The target is a pyocin immunity protein from an unclassified Mesorhizobium: MTDVTFDIFSVAEAGGIGAVRVGENLNEIAELVGPPDYWGFGPDEIFNGYMGFGPIELYVRSRFDMPFVSMIKIDLMVRKTFFRLKSKSQSDRYAVTLPKIEMRTFDDTLNEVRRRKIPFSTKLGEGIGPDTSIVIDFLNGSRFYFVNFENPVLFSLEIIDQ

The starting design is a 72-residue minibinder: MRRRARILAVNVRRLPEGKVRVQALIFDEDGNLKVRTEIVPYSELEELFKRYEEKYPNFRVKKVGDSYLFEV

Predicted structure:
């Protein structure tokens, strides 16, 4: 059993976690992700909601009765530097790595983005959340969100198809 | 379609007056993702789980003490 590991910068650059990507039909990736740890939905019989795998949430919508990933959200306010999409399969498991929490400042994060030459823009918080101070937009639907105006700290990665 | 329906996850929540809400997240035989919700008295919960085990080949329930362990 082998982990296929993606660091958070590679996830942001690719706009997905390997084959787990916004727009994917959930039937095609179900065995990669396995059963969720937690999930939530609206009142309808057709599932429109989210599935959680530790700090990773896959948002799911249906388009013409086909369930697809509409957004990937990763909570980066966690102490862990390594987490898996859960799979019971004997096949490879997807894993995501993060820098240590003290290395998640805006400056450290931006330095790594620049070192990797990932195209980006920055902007001050857009009112996406009440405490969002800075956003790094990767121009592919991926965004890093930072909190705290005086000492910005990375708190989430969100991936939406655009 | 030759695909069998399968359960991806189950939530169980206690309700007032001895009832239980069971919600199953299911891929149906056509690959649609649906939620099936049932509210039953606690005394009927094991019969409900048996029906799920008969209908969904991937689903198993084990009773461990006073609790249930779901396997998918």
């Amino acid at each position: 059993m082998t982990d296929v590991t993606f660091d958070i910068f590679s996830v942001a650059e690719a706009g997905g976690i390997g084959a787990v990507r916004v727009g994917e039909n959930l039937n095609e990736i179900a065995e990669l992700v396995g059963p969720p740890d937690y999930w939530g939905f609206g009142p309808d019989e057709i599932f429109n909601g989210y599935m959680g795998f530790g700090p990773i949430e896959l948002y799911v919508r249906s388009r013409f009765d086909m369930p697809f990933v509409s957004m990937i959200k990763i909570d980066l306010m966690v102490r862990k530097t390594f987490f898996r999409l859960k799979s019971k399969s004997q096949s490879d498991r997807y894993a995501v790595t993060l820098p240590k929490i003290e290395m998640r400042t805006f400056d450290d994060t931006l330095n790594e983005v620049r070192r990797r030459k990932i195209p980006f823009s920055t902007k001050l918080g857009e009112g996406i959340g009440p405490d969002t101070s800075i956003v790094i937009d990767f121009l592919n639907g991926s965004r890093f969100y930072f909190v705290n105006f005086e000492n910005p700290v990375l708190f989430s990665l969100e991936i939406i198809d655009q | 379609m030759r695909r069998r329906a399968r359960i991806l996850a189950v939530n169980v929540r206690r309700l007032p007056e001895g009832k239980v809400r069971v919600q199953a997240l299911i891929f149906d035989e056509d690959g649609n993702l649906k939620v099936r919700t049932e509210i039953v008295p606690y005394s009927e919960l094991e019969e409900l789980f048996k029906r799920y085990e008969e209908k969904y080949p991937n689903f198993r329930v084990k009773k461990v003490g006073d609790s249930y362990l779901f396997e998918v």

The site on the target includes a helix carrying L26, N27 and A30, a loop with P35 and P36, and a hydrophobic strand surface formed by W39, F41 and M51. Beside these lies a loop running from G42 to F47. The binder meets the site mainly with three beta strands.

Every structure here is computed, and every effect on binding reflects a prediction model's assessment of the interface, not a measurement. Each design is made from the current lead, the best sequence so far.

## Design 1: L33->I

Binder L33, on the third strand, rests against target F47 and P67 and shares a backbone hydrogen bond with F47. For binding to the target, L33->I is predicted to be detrimental. The model cannot place the variant reliably. Isoleucine branches closer to the backbone, so shape may matter here as well as hydrophobicity.

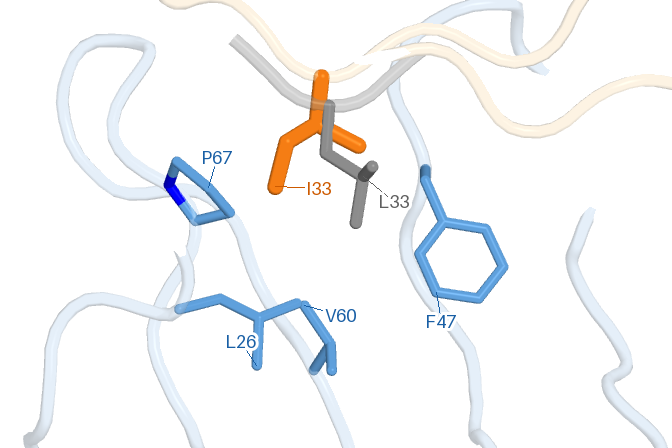
L33->I overlaid on the earlier pose, with the old side chain gray, the new one orange, and target L26, F47, V60 and P67 blue. Here and below, any dashes link polar atoms that lie close in one sampled model; the description keeps to bonds found in a majority of the models.

## Design 2: F27->W

On the second strand, binder F27 lies against the target helix at L26, N27 and A30. The model says F27->W weakens the interface. No dependable pose emerges, though the larger ring may be hard to fit beside the helix.

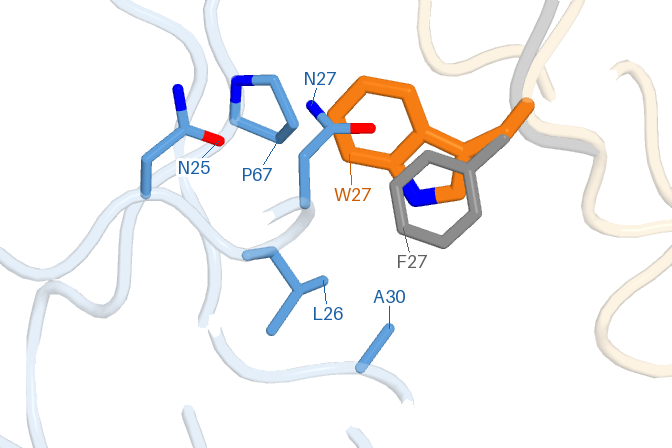
F27->W overlaid on the earlier pose, near target L26, N27 and A30.

## Design 3: R3->L, N11->Q and L25->V

Binder R3, in a loop, grazes target N27. The binder's N11, on the first strand, touches target W39, and its L25, on the second, contacts target W39, F47 and M51. Predicted affinity falls far below the current lead's. The pose is uncertain, and although disturbed packing around W39 is plausible, no single replacement can be blamed.

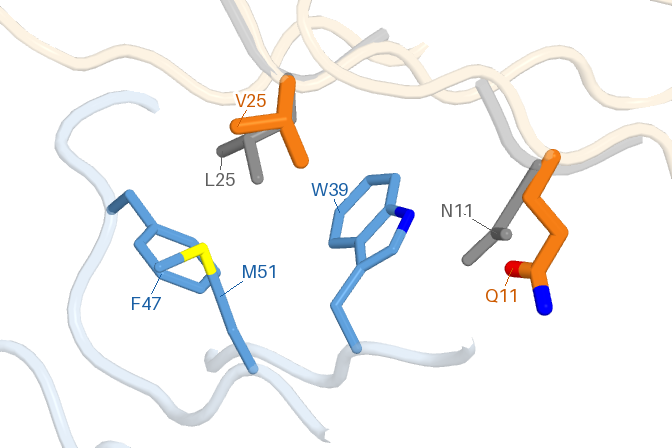
L25->V and N11->Q overlaid on the earlier pose, with target W39, F47 and M51.

## Design 4: L8->F, Q23->Y and N32->S

Each binder strand gets a replacement. L8 only brushes target P35, P36 and M51, Q23 meets target F41, and N32 meets target D65. The combination is predicted to harm binding. Without a trustworthy pose, the effects of the new rings and the serine cannot be separated.

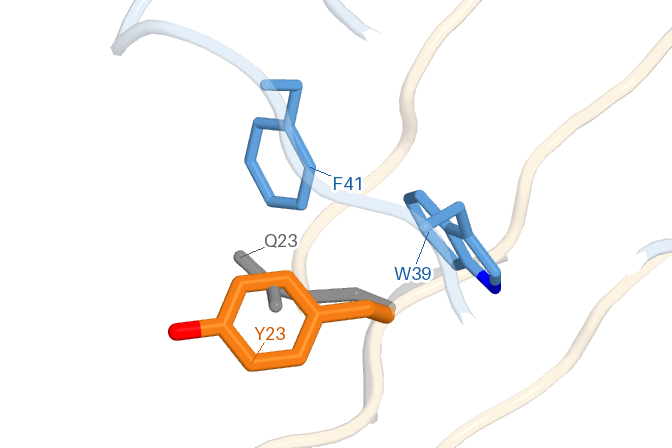
Q23->Y overlaid on the earlier pose, beside target W39 and F41.

## Design 5: R3->K, A9->S and K34->Y

Binder R3 skims target N27, A9 on the first strand sits against target P36 and W39, and K34 on the third leans on target E45. According to the model, these replacements together weaken the interface. It finds no convincing arrangement, leaving the cause open.

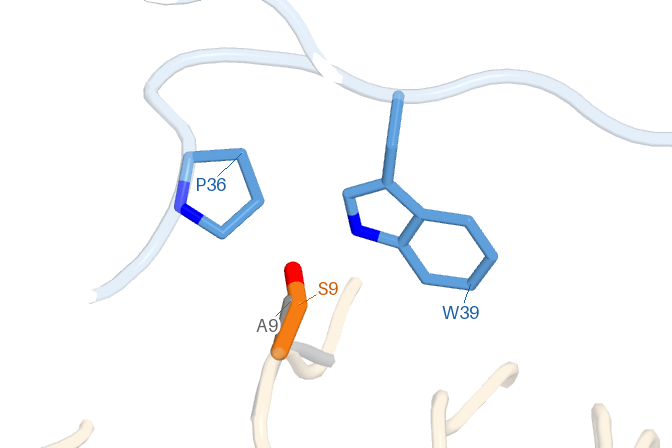
A9->S overlaid on the earlier pose, with target P36 and W39.

## Design 6: A9->S

Now binder A9, whose methyl group touches target P36 and W39, is replaced alone. Predicted affinity improves, and this design becomes the current lead.

S9 stays against target W39 and adds a hydrogen bond to it, the likely source of the gain. The binder's third strand also shifts: L33 and V35 trade contact with target F47 for I46, and V35 now touches target E45 but loses their backbone hydrogen bond. The setback in design 5 therefore seems to involve R3->K, K34->Y or their interplay with the serine.

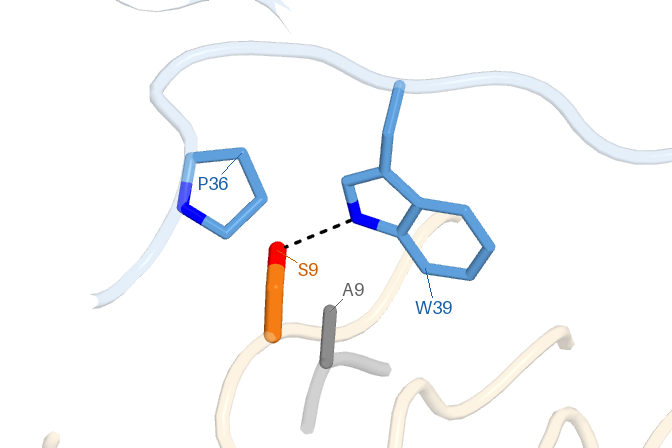
A9->S beside target P36 and W39.

## Design 7: N11->I

In the current lead, binder N11 lies against target W39 and hydrogen-bonds to its backbone. N11->I is predicted to be highly detrimental to binding. The variant has no reliable pose. An isoleucine side chain cannot make that bond, which probably helps hold the first strand in place.

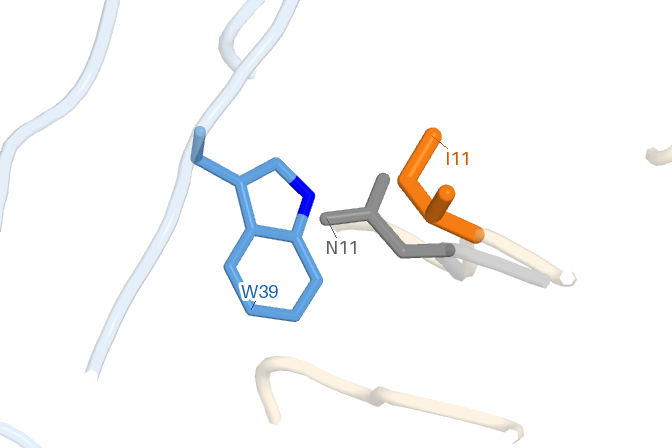
N11->I overlaid on the earlier pose, next to target W39.

## Design 8: N32->E, V35->T and V72->S

Binder N32 hydrogen-bonds to target N27, and V35, on the third strand, nestles among target W39, F41, E45 and I46. The binder's terminal V72 makes a backbone hydrogen bond to target K88. The model says this set weakens the interface. Placement is uncertain. Putting a hydroxyl among aromatic rings could be costly, but the other replacements may matter as much.

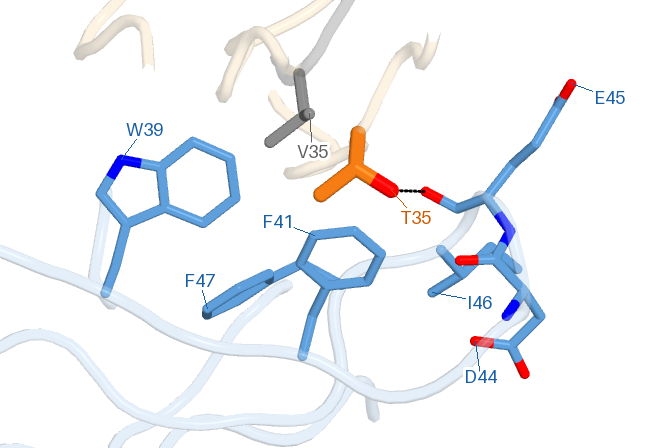
V35->T with target W39, F41, E45 and I46.

## Design 9: L8->W

Binder L8, on the first strand, hardly reaches target P35. With L8->W, computed affinity rises, giving a new current lead that also keeps S9.

W8 spreads across target A30, V33, G34, P35, P36 and M51. Its broad ring likely fills space that leucine leaves empty, and prolines make good partners for aromatic faces. Nearby contacts adjust too: binder L25 gains target F41 and M51, while binder L33 regains target F47 and leaves A30 and I46.

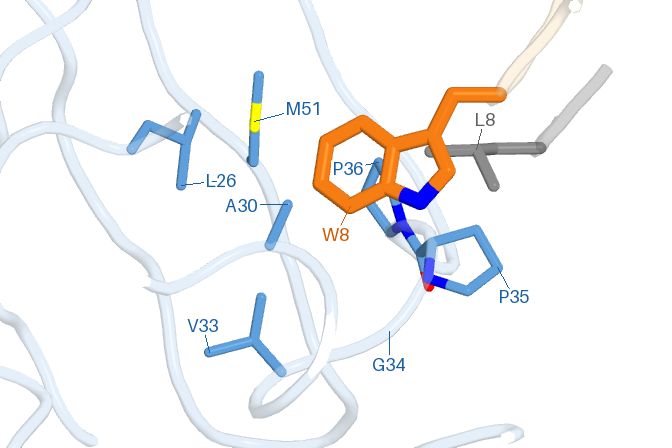
L8->W among target A30, V33, G34, P35, P36 and M51.

## Design 10: L25->Y

Binder L25 now sits amid target P36, W39, F41 and M51. For binding, L25->Y is expected to be very damaging. The model settles on no clear pose, perhaps because this enclosed, nonpolar spot has no room for a large ring tipped with a hydroxyl.

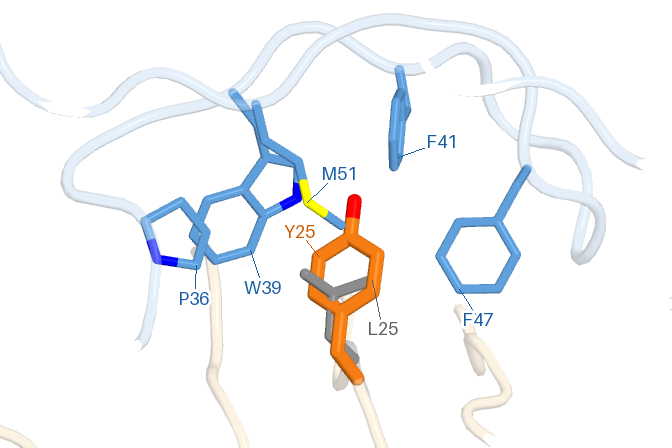
L25->Y with target P36, W39, F41, F47 and M51.

## Design 11: Q23->G, A24->M and L25->K

These are neighbors on the binder's second strand. Q23 touches target W39 and hydrogen-bonds to the backbone of G42, A24 grazes W39, and L25 occupies the hydrophobic center. The model reports a much weaker interface.

The binder adopts a different pose, in which none of the new residues keeps consistent contact with the target. A charge in the hydrophobic center and a flexible glycine in a strand are both plausible causes.

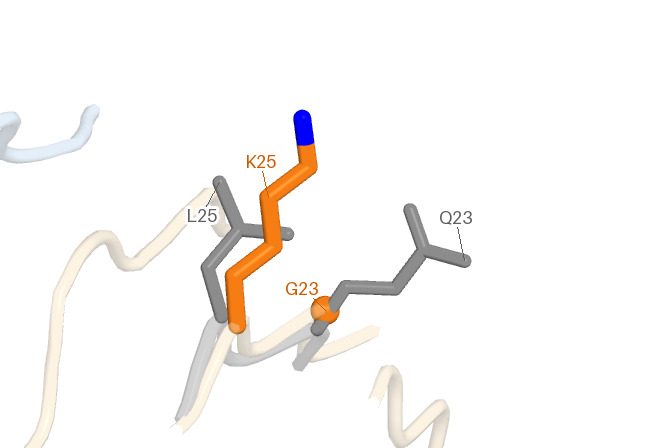
L25->K and Q23->G, with the old binder overlaid on the new pose and no target residue close enough to draw.

## Design 12: S9->N

Binder S9 touches target P36 and W39 and hydrogen-bonds to the latter. S9->N lowers predicted affinity relative to the current lead.

N9 still touches W39, but its hydrogen bond goes to the backbone of target P36. Binder L25 loses target M51, and binder V35 and T37 lose target E45, although binder Q23 gains target F41. The longer side chain may nudge the whole sheet out of position.

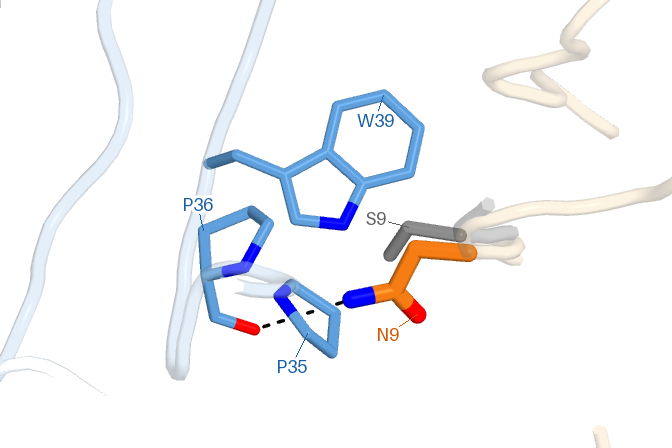
S9->N beside target P35, P36 and W39.

## Design 13: R21->N, L25->I and N32->R

Binder R21, on the second strand, skims target F41, G42 and P43, and binder N32 lightly touches target N27 and M66. Between them, L25 contacts target P36, W39, F41 and M51. The combination is predicted to benefit binding, and all three replacements pass into the current lead.

I25 lies against the target's aromatic W39, F41 and F47, while N21 has no lasting contact and R32 only brushes target N27. The clearest new packing is at binder position 25, but no design isolates it, so the credit belongs to the set.

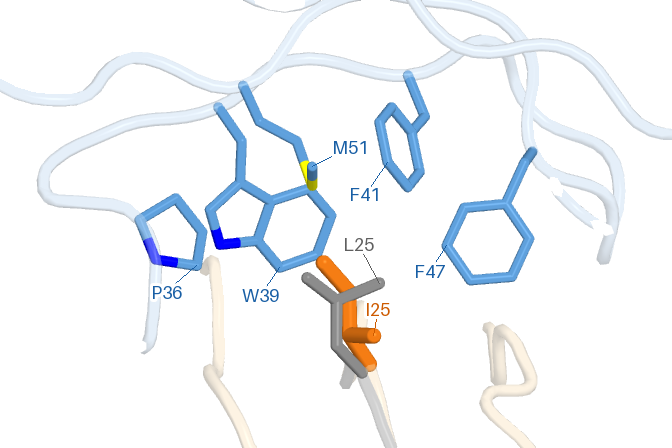
L25->I among target P36, W39, F41, F47 and M51.

## Design 14: L33->Y

Binder L33 now rests on target L26 and F47, with a backbone hydrogen bond to target N27. The model says L33->Y greatly weakens the interface, and it offers no credible pose. Since isoleucine also fares poorly here, this spot seems to suit leucine's particular size and shape.

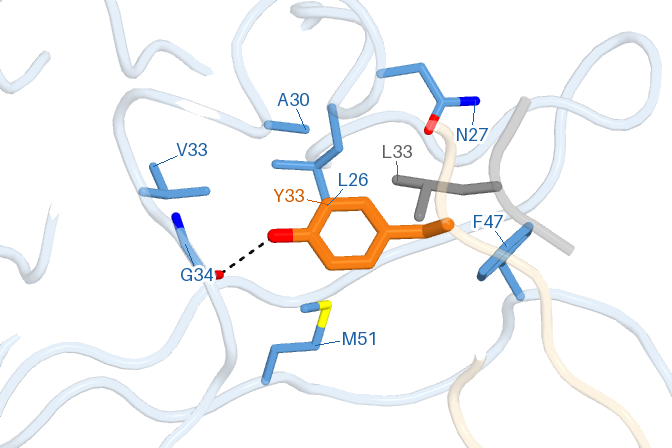
L33->Y near target L26, N27, A30 and F47.

## Design 15: Q23->V

Binder Q23 lies along target W39 and reaches the backbone of target G42 with a hydrogen bond. Modelled affinity declines with Q23->V. Valine keeps the W39 contact, and binder T37 gains packing against target E45, but the bond to G42 is gone. That polar link probably explains the preference for glutamine.

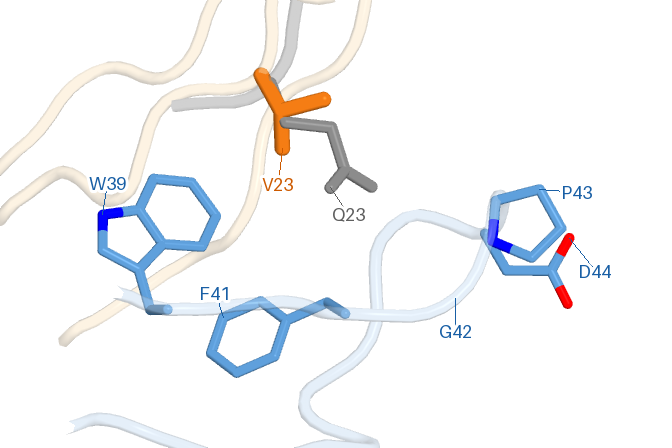
Q23->V with target W39, F41 and G42.

## Design 16: V35->M

Binder V35 is tucked against target F41, E45, I46 and F47. V35->M is predicted to be unfavorable for binding. Methionine loses I46 while keeping the rest. Compact valine, which favors strands, may fit this loop better than a long, flexible side chain does.

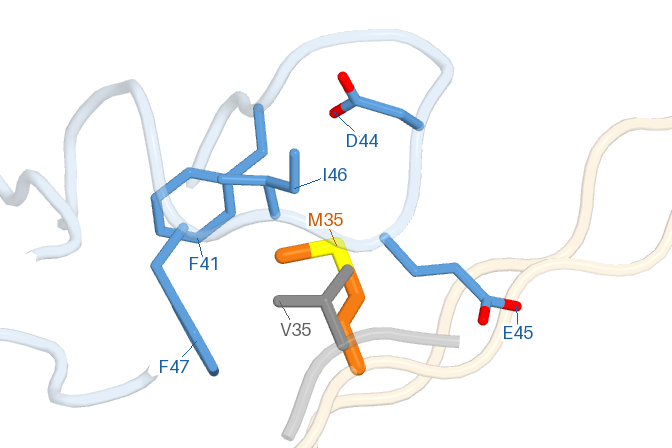
V35->M beside target F41, E45, I46 and F47.

## Design 17: R13->I

Binder R13, on the first strand, makes only glancing contact with target F41. In the model, R13->I leaves the interface about as strong as before, and the current lead keeps its arginine. I13 makes no persistent contact, suggesting that this position lies outside the working interface.

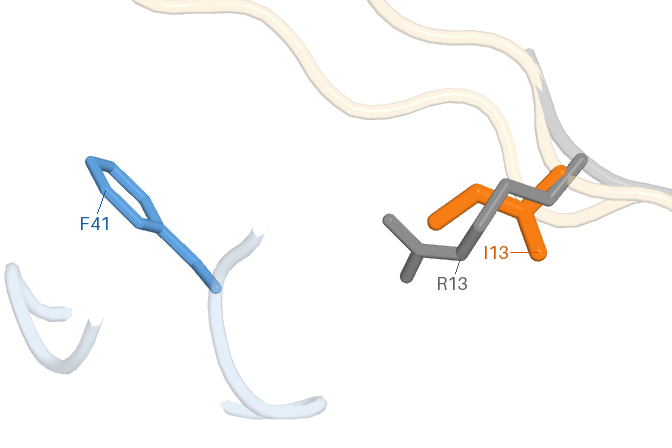
R13->I near target F41.

## Design 18: V35->P

This replacement returns to binder V35 and its seat against target F41, E45, I46 and F47. Predicted affinity drops sharply.

Proline touches the same residues, so local contacts do not explain the drop, though binder Q23 loses its hydrogen bond to target G42. Proline lacks a backbone NH and restricts the chain's geometry, so it may distort the strand.

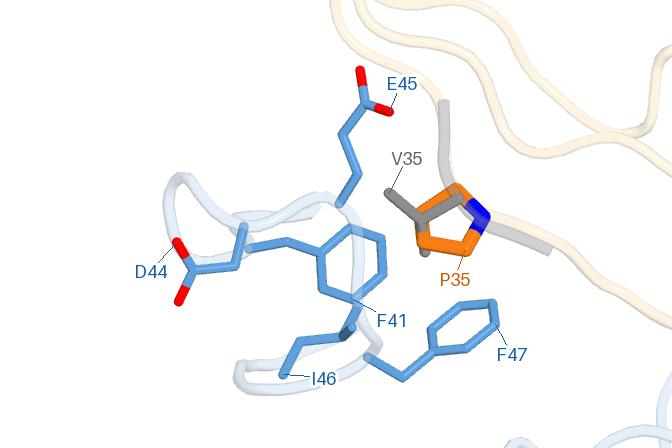
V35->P with target F41, E45, I46 and F47.

## Design 19: W8->I

Binder W8 covers target A30, V33, G34, P35 and P36. For binding to the target, W8->I is predicted to be severely detrimental. The model cannot position the variant with confidence. Like the original leucine, isoleucine is probably too small to span this patch.

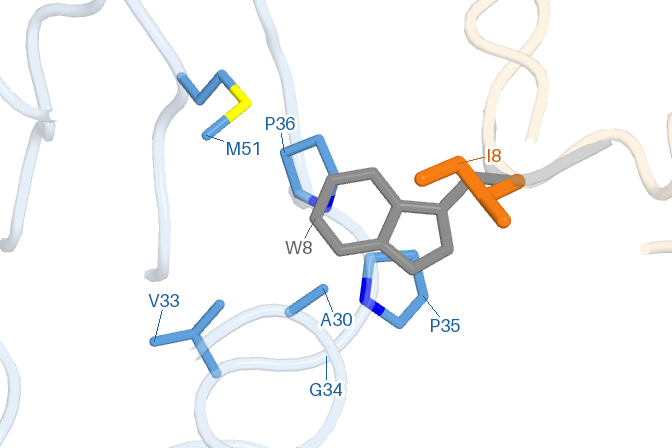
W8->I overlaid on the earlier pose, with target A30, V33, G34, P35, P36 and M51.

## What this target wants from a binder

The best sequence overall comes from design 13: MRRRARIWSVNVRRLPEGKVNVQAIIFDEDGRLKVRTEIVPYSELEELFKRYEEKYPNFRVKKVGDSYLFEV

It carries L8->W, A9->S, R21->N, L25->I and N32->R. Its predicted binding is far better than the starting design's, and the model is confident in its interface.

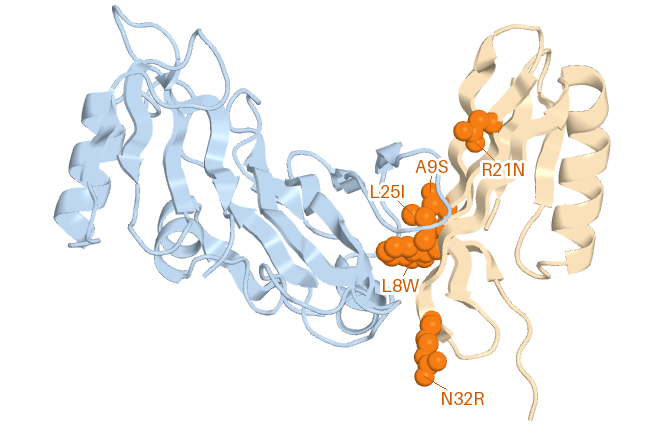
The final complex, with the target pale blue, the binder pale orange and the side chains that differ from the start as orange spheres.

The predictions favor a hydrophobic center of closely fitted aliphatic side chains. Binder I25 meets target W39, F41 and F47, binder L33 meets target L26 and F47, and binder V35 fits against target F41 and the E45 to F47 stretch. Beside this center they favor aromatics: a broad tryptophan at binder position 8 across the target's A30 to P36 patch, and phenylalanine over tryptophan at position 27, against the helix.

They also favor polar side chains of the right reach. Binder S9 hydrogen-bonds to target W39, N11 to that residue's backbone, and Q23 to the backbone of target G42. The final model adds a salt bridge from binder R6 to target E31 and a backbone hydrogen bond from binder T37 to target E45, though no replacement tests either position.

The predictions argue against tyrosine at binder positions 25 and 33, isoleucine at 8 and 33, methionine or proline at 35, asparagine at 9, and swapping the hydrogen-bonding side chains at 11 and 23 for aliphatic ones.